A lone cysteine, the only one in its chain, lay on a strand at the heart of the binding site, flanked by apolar side chains and close to a run of three prolines. The target was a bacterial GIY-YIG nuclease family protein, and its partner was a helical minibinder of 77 residues. The structures and all effects on binding described here came from computational prediction, presumably reasonable but never measured.

Target sequence: MSSWFLYLVRTERGALYTGVSTDVQRRLEQHDSGRGAKSLRGAGALRLAFCAEVGERARALSLEARVKRLGKAQKERLVAAQPPPDGLNELLEELSGHRGAASRSADEESS

Starting binder sequence: QEDEEDSRKAERAITQFKIMFDYNYRKDRDPKSMLEALKSLERFLKNFEKNSSNKEAVRKVKKAYEKYKKQFLKKLQ

Predicted structure:
């Protein structure tokens, strides 16, 4: 069974696109040639900003949905952190937790 | 069993990094993304050296890091 990868592609204008694939290199070539996602057609030079092996298809699809719901600033924090495969889930929990305290996390509050 | 888990961790970290580095390198894109990937692999390596007793797995990560660091620095010249 091929493992699935979660990846973020940065467009020339700086937008972040989230995707999953078993073959990120081939998928990126499809995006580069205009045969991939419609939203990436005409987006200029693409850069791979993040890539992580995430295992089974169901998990990959779940993670993709979670990342797509993140705001731009939260996606930028993910890219900047460059978590290893083992740290990805914990970071996503922290980023998702900001819904209840928009500018705060549990670790940043006075205790 | 922890030896097997550490071997898998090393392989995943190397694979993730290689995909990132190779694509951006081949496309001659923004060196910042390649540098950030190198820094991330370096952080992983330092923690892995500290926490893993699997010397072969550590050696693989270190070898990959040294190879790509050299390749990156050469490209900057």
């Amino acid at each position: 069974m091929s493992s699935w990868f979660l990846y973020l592609v940065r467009t020339e204008r700086g937008a972040l696109y989230t995707g999953v694939s078993t073959d990120v290199q081939r998928r990126l070539e499809q995006h580069d040639s205009g045969r991939g996602a419609k939203s990436l057609r005409g987006a200029g030079a693409l850069r791979l900003a993040f890539c992580a092996e995430v295992g089974e298809r169901a998990r990959a699809l779940s993670l993709e949905a979670r990342v797509k719901r993140l705001g731009k600033a939260q996606k930028e924090r993910l890219v900047a952190a460059q978590p290893p495969p083992d740290g990805l889930n914990e970071l996503l929990e922290e980023l998702s937790g900001h819904r209840g305290a928009a500018s705060r996390s549990a670790d940043e509050e006075s205790s | 069993q922890e030896d097997e888990e550490d071997s898998r961790k090393a392989e995943r970290a190397i694979t993730q990094f290689k995909i990132m580095f190779d694509y951006n390198y081949r496309k001659d894109r923004d060196p910042k993304s390649m540098l950030e990937a190198l820094k991330s692999l370096e952080r992983f390596l330092k923690n892995f050296e500290k926490n893993s007793s699997n010397k072969e797995a550590v050696r693989k990560v270190k070898k990959a890091y040294e190879k790509y660091k050299k390749q990156f620095l050469k490209k900057l010249q």

The binder's first helix lay across the target strand running from Arg47 to Gly55, which included that cysteine, Cys51. Its second helix met the target segment from Ala81 to Pro84. Every mutation was made in the binder, and each mutant was compared with the parent sequence, meaning the best design up to that point.

The first mutant was Arg12Ile/Met20Phe/Arg26Leu/Glu36Arg. Arg12 and Arg26 had formed salt bridges with the target's Asp86 and Glu29, Met20 had rested on target residues Leu48 to Cys51 and Gln82, and Glu36 had grazed Gln82. Predicted affinity declined steeply. No reliable pose emerged, and the loss could not be assigned to any one of the four mutations.

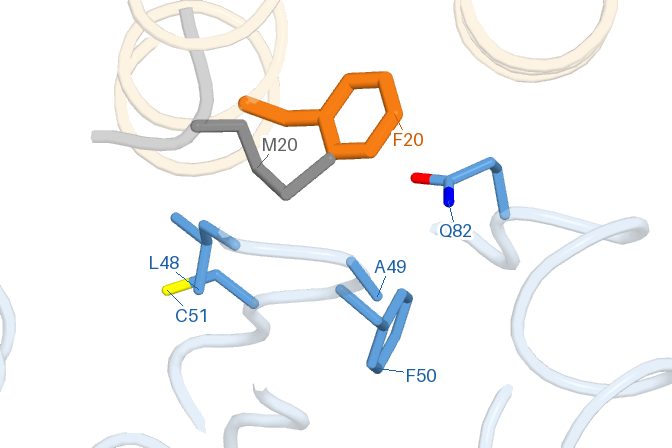
Met20Phe beside target residues Leu48 to Cys51 and Gln82, with the old side chain in gray, the new one in orange and the target's residues in blue. Only one of the repeated predictions is pictured each time, with dashes for its possible hydrogen bonds; some don't hold up in repeat predictions, and the text doesn't count them.

Asn51Gln lengthened an amide side chain in the second helix that had no lasting contact with the target. The mutant was a predicted hit comparable to the parent sequence, which was retained. Glutamine also stayed clear of the target, which probably explained the indifference.

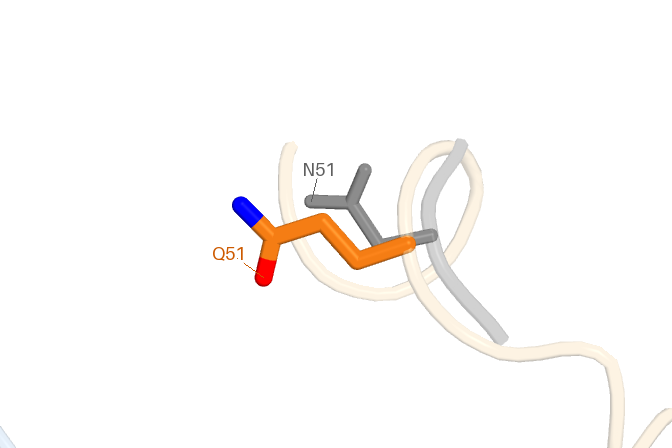
Asn51Gln, with no target residue near enough to be drawn.

Tyr23Asn replaced a ring that had lain against the target's Leu28, Arg47 and Leu48 and hydrogen-bonded to its Asp32. The modelled interface bound better, and this mutant became the parent sequence. Asn23 kept the contact with Leu48 and found a hydrogen bond to target Gln25, while binder Gln16 and Met20 lost their packing against Cys51. A compact polar group may have suited this edge of the site better than a bulky ring, even with less surface in contact.

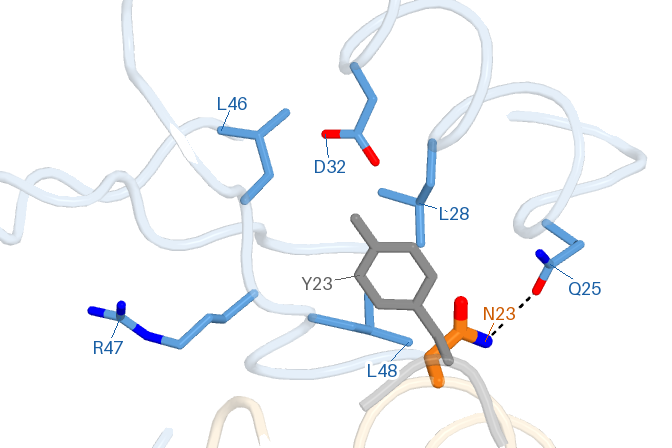
Tyr23Asn among target residues Gln25, Leu28, Asp32, Arg47 and Leu48.

Met20Leu altered a side chain that now covered the target's Leu48, Ala49 and Phe50. When it was introduced, predicted binding was greatly weakened. Leucine reached Leu48 and Phe50 but missed Ala49, and binder Arg29 lost a salt bridge to target Asp32. Since both residues are hydrophobic, shape seemed the likelier cause: a branched side chain cannot drape along a strand as freely as methionine.

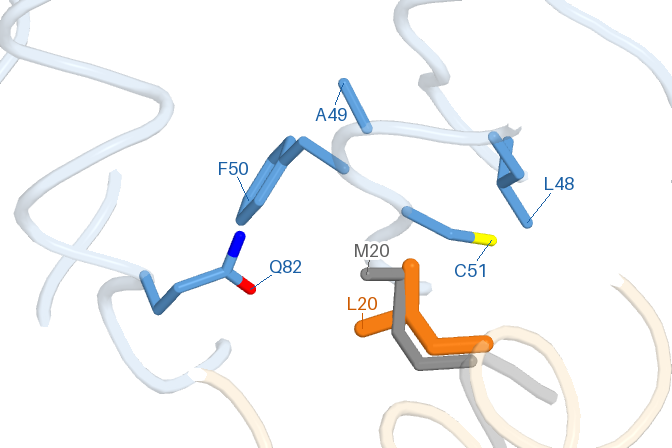
Met20Leu against target residues Leu48 to Cys51 and Gln82.

Asp30Trp changed a residue in the binder's loop that had leaned on the target's Arg47. The prediction was that it weakened binding severely. The binder adopted a different pose, in which tryptophan had no stable target contact. A large indole may have been hard to accommodate where a small acid had sat beside a positive charge.

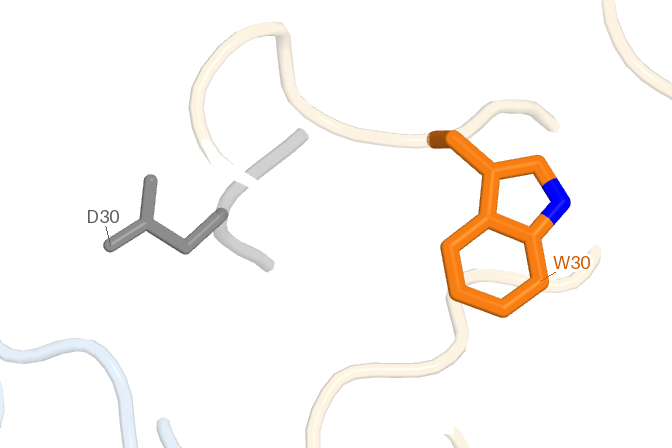
Asp30Trp, with the old binder overlaid on the new pose and no target residue close enough to show.

Gln16Val removed an amide that had hydrogen-bonded to the target backbone at Cys51 and Pro83 and touched Pro85. Computed affinity fell sharply, and the binder could not be placed with confidence. Valine has no side-chain donor or acceptor, so it probably left exposed backbone groups without a partner.

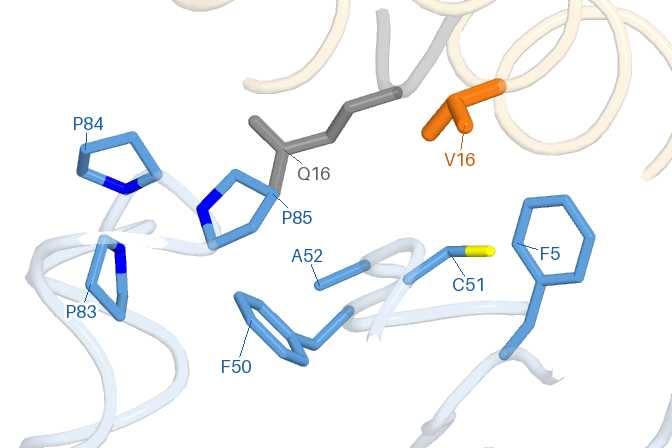
Gln16Val near target residues Phe50 to Ala52 and Pro83 to Pro85.

Met20Val shortened the side chain lying over target Leu48, Ala49 and Phe50. This mutant was predicted to be a far weaker hit than the parent sequence. Valine touched Leu48, Phe50 and Cys51 but not Ala49, and the hydrogen bond from binder Asn23 to target Gln25 disappeared. A short, branched residue apparently could not fill the space as methionine had.

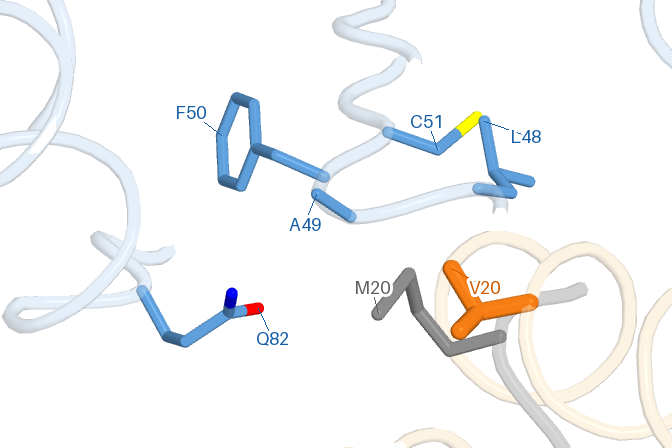
Met20Val beside target residues Leu48 to Cys51 and Gln82.

Gln16Lys put an amine in place of the amide that linked the target backbone at Cys51 and Pro83. In the model, the interface bound worse. Lysine kept the bond to Cys51 and added one to target Gln82, but gave up Pro83 and Pro85. Its milder penalty, compared with valine, suggested that hydrogen bonding to the backbone was useful here, though a long, charged donor fitted imperfectly.

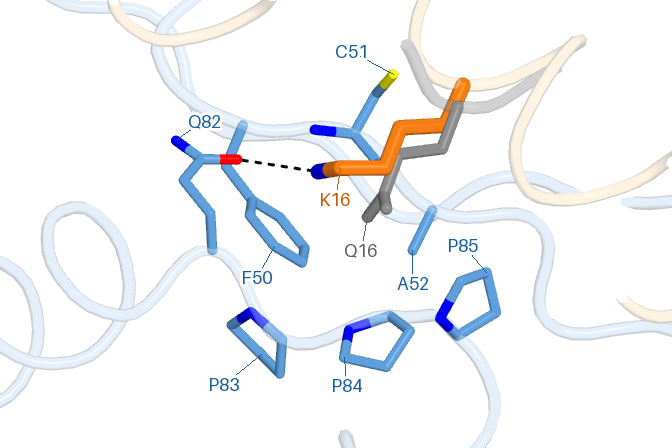
Gln16Lys between target residues Phe50 to Ala52 and Gln82 to Pro85.

Arg12His exchanged a residue that had packed against the target's Glu53 and Pro85 and paired with its Asp86. With this mutation in the parent sequence, binding was expected to be much weaker. Histidine preserved both packing contacts but made no salt bridge. The missing charge may have mattered in this setting, but so may the substitution of a rigid ring for a flexible chain.

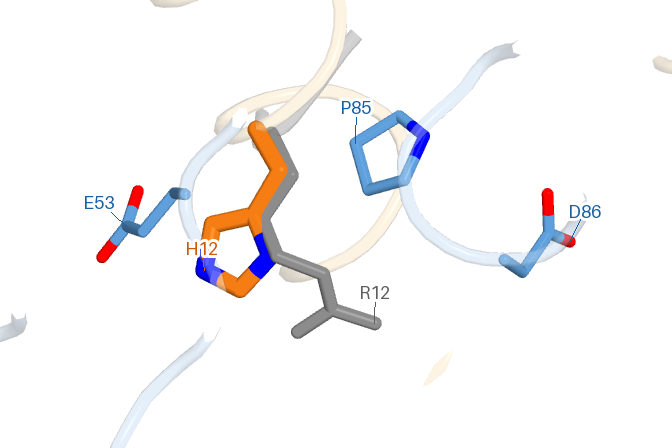
Arg12His next to target residues Glu53, Pro85 and Asp86.

Met20Gln placed a polar side chain of similar length where methionine had covered target Leu48 to Phe50. The calculation suggested that it weakened binding greatly. Glutamine abandoned those residues for a hydrogen bond to target Gln82, and binder Gln16 lost its bond to the Cys51 backbone. Length alone was seemingly not enough on a patch that favored apolar contact.

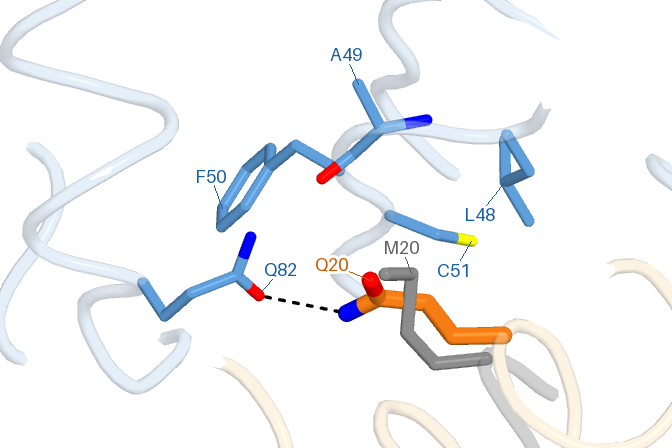
Met20Gln with target residues Leu48 to Cys51 and Gln82.

Thr15Met/Ser33Lys/Ser40Trp/Phe44Tyr involved both helices. Thr15 had touched the target's Phe5, Ser33 had brushed the surface around Ala49 and Val79, Ser40 had hydrogen-bonded to the Gln82 backbone, and Phe44 had rested on Pro84. Predicted affinity dropped heavily, and no credible pose was found. All four replacements were larger, so crowding was plausible, but none could be singled out.

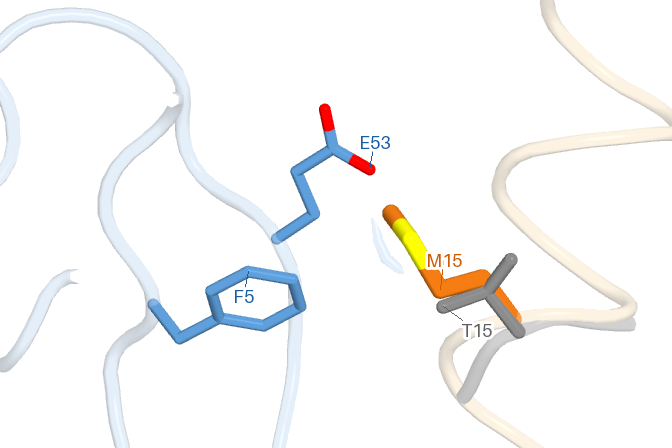
Thr15Met near target residues Phe5 and Glu53, with the mutant overlaid on the earlier design's pose.

Lys9Ser trimmed a side chain that had lain against the target's Asp86. The mutant and the parent sequence were comparable hits in the prediction, and the parent was kept. Serine formed a hydrogen bond to the same aspartate, so one modest peripheral contact had probably been traded for another.

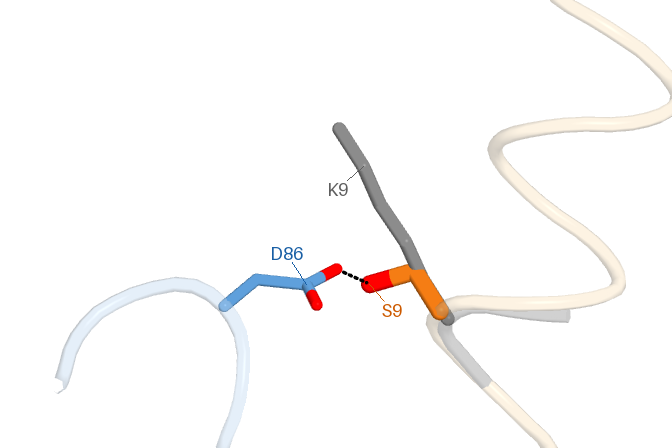
Lys9Ser beside target residue Asp86.

Phe44Lys replaced the aromatic ring that sat on the target's Pro84. The interface was computed to bind far worse, with no dependable pose. Aromatic faces stack well on proline rings, and a flexible, charged side chain presumably could not supply that contact.

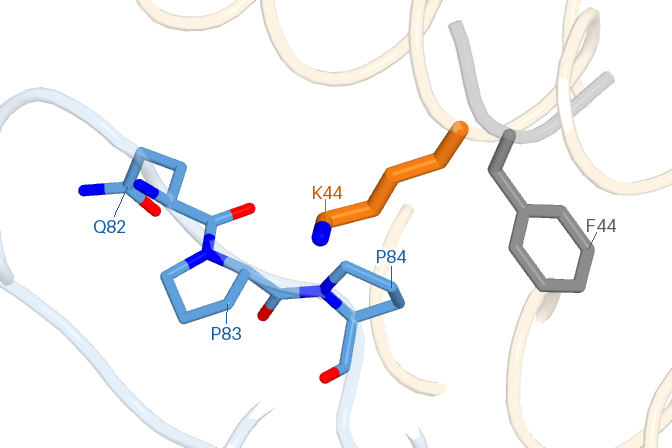
Phe44Lys by target residues Gln82 to Pro84, with the mutant superposed on the earlier design's pose.

Asn24Trp/Asp30Arg/Ser33Tyr/Glu36Val centered on the binder's loop and the helix ends on either side. Asn24 had hydrogen-bonded to the target backbone at Leu48, Asp30 had touched Arg47, and Ser33 and Glu36 had only skimmed the region around Gln82. Introduced together, these mutations greatly weakened predicted binding. The pose was left unresolved; repulsion between the new arginine and target Arg47 was one possibility among several.

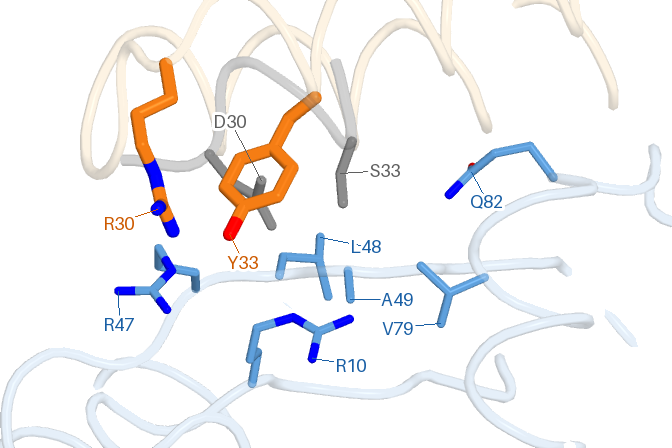
Ser33Tyr and Asp30Arg near target residues Arg10, Arg47 to Ala49, Val79 and Gln82, with the mutant laid over the earlier design's pose.

Arg12Lys/Ala13Leu/Gln16Tyr/Met20Val reworked the binding face of the first helix. The old residues had supplied the salt bridge to target Asp86, a glancing touch on Pro85, two backbone hydrogen bonds and the cover over Leu48 to Phe50. The expectation from modelling was a severe weakening of binding. No trustworthy pose was obtained. Met20Val had been costly alone and might have sufficed, leaving the other effects unknown.

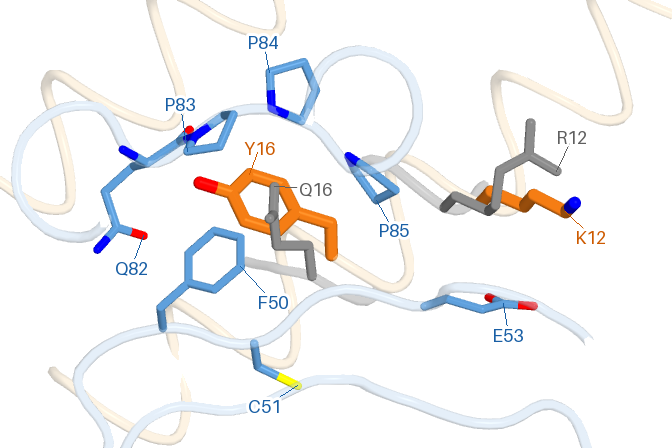
Gln16Tyr and Arg12Lys near target residues Phe50, Cys51, Glu53 and Gln82 to Pro85, with the mutant set on the earlier design's pose.

Asn24Asp turned the amide that bonded to the target's Leu48 backbone into a carboxylate. Modelled affinity declined sharply, and the binder had no well-defined position. Aspartate is nearly the same size as asparagine, so the likely difficulty was a negative charge placed near a backbone carbonyl, which could be worse than having no bond there at all.

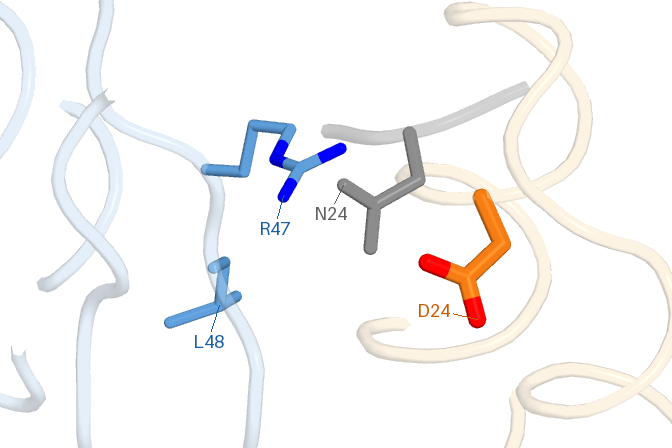
Asn24Asp next to target residues Arg47 and Leu48.

Arg12Glu/Gln16Ala/Met20Leu/Ser40Ala altered the residues that had paired with target Asp86, covered Leu48 to Phe50, and bonded to the backbone at Cys51, Pro83 and Gln82. The mutant was a much weaker predicted hit than the parent sequence. Glu12 scarcely reached the target, and the two alanines touched Ala52 and Gln82 without hydrogen bonds, although Leu20 spanned Leu48 to Phe50. The lost bonds, the leucine and an acid facing target Glu53 and Asp86 could each have contributed.

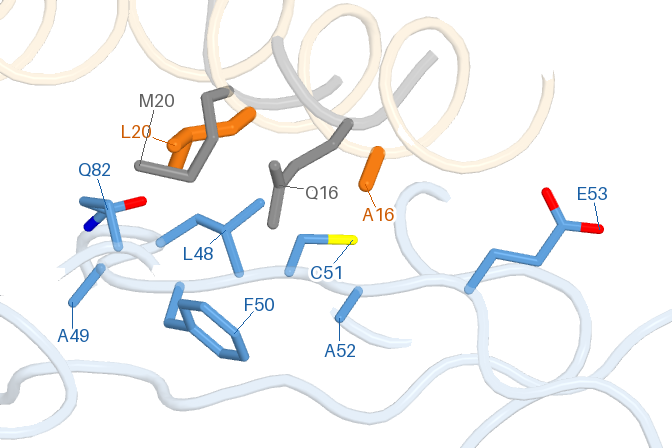
Met20Leu and Gln16Ala along target residues Leu48 to Glu53 and Gln82.

Arg12Gln/Gln16Ser/Ser33Leu/Asn51Gln again changed the partner of target Asp86 and the amide bonded to Cys51 and Pro83, along with a serine that had hardly met the target and an asparagine that had stayed clear of it. The predicted interface bound better, and this mutant became the parent sequence.

Gln12 still lay against target Glu53 and Pro85, without a salt bridge. Ser16 touched Ala52 and Pro85 and hydrogen-bonded to the Glu53 backbone, while Leu33 settled onto Ala49, Val79 and Gln82. Gln51 remained out of contact, and binder Met20 regained target Cys51. New apolar packing and a relocated backbone bond may have outweighed the lost ion pair, but no mutant separated their effects.

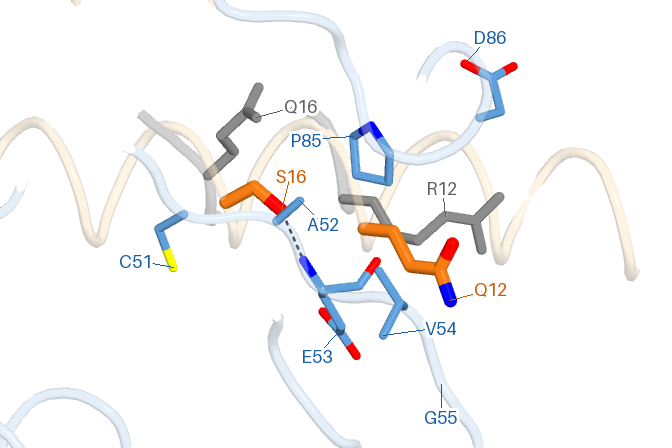
Gln16Ser and Arg12Gln beside target residues Cys51 to Gly55, Pro85 and Asp86.

Asn24Trp, this time alone, replaced the amide bonded to the target's Leu48 backbone. When it was introduced into the new parent sequence, predicted binding improved, and the mutation was kept. Tryptophan made no persistent target contact, although binder Lys27 gained a salt bridge to target Asp32. The contacts did not readily explain the gain, which may have been indirect. They did indicate that the bond to Leu48 was dispensable in this background.

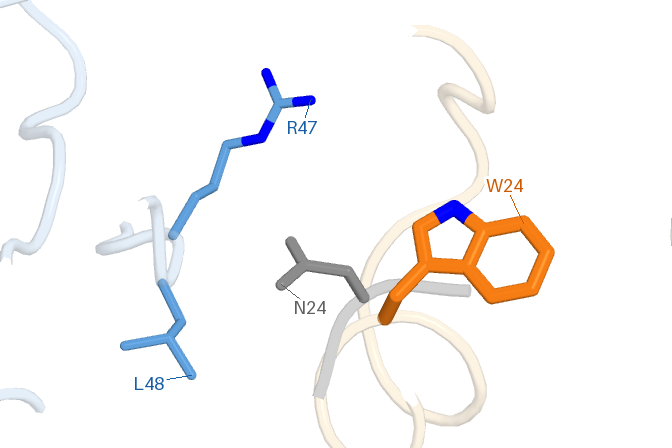
Asn24Trp near target residues Arg47 and Leu48.

That mutant was the best design overall, carrying Arg12Gln/Gln16Ser/Tyr23Asn/Asn24Trp/Ser33Leu/Asn51Gln. It was predicted to bind far better than the starting binder, and its interface was modelled with confidence.

Final binder sequence: QEDEEDSRKAEQAITSFKIMFDNWYRKDRDPKLMLEALKSLERFLKNFEKQSSNKEAVRKVKKAYEKYKKQFLKKLQ

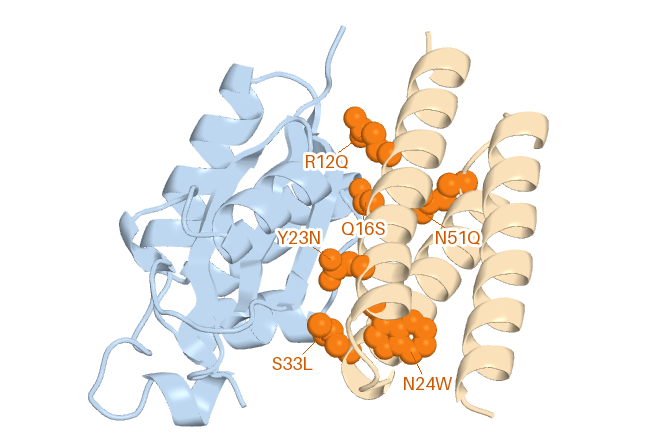
The final complex, with the target in pale blue, the binder in pale orange and the side chains that differ from the start as orange spheres.

The predictions favored an apolar center with polar anchors around it. Binder position 20 called for methionine, long, unbranched and hydrophobic, over target Leu48 to Cys51, and position 44 for an aromatic ring on Pro84. Binder Thr15 and Ile19 covered target Phe5, with Ile19 also reaching Val24 and Cys51, although neither was tested alone. Leucine at position 33, against target Ala49 and Val79, belonged to a favored combination.

Among the anchors, position 16 did best with a neutral side chain able to hydrogen-bond to the target strand's backbone, and Ser40 held the backbone of target Gln82. Position 12 accepted arginine or, with accompanying mutations, glutamine against target Glu53 and Pro85. At the rim, asparagine was preferred to tyrosine at position 23, and tryptophan to asparagine at position 24 in the last background, while positions 9 and 51 tolerated the changes tried. The substitutions to avoid, by these predictions, were branched or polar residues at 20, valine or lysine at 16, histidine at 12, aspartate at 24, tryptophan at 30 and lysine at 44.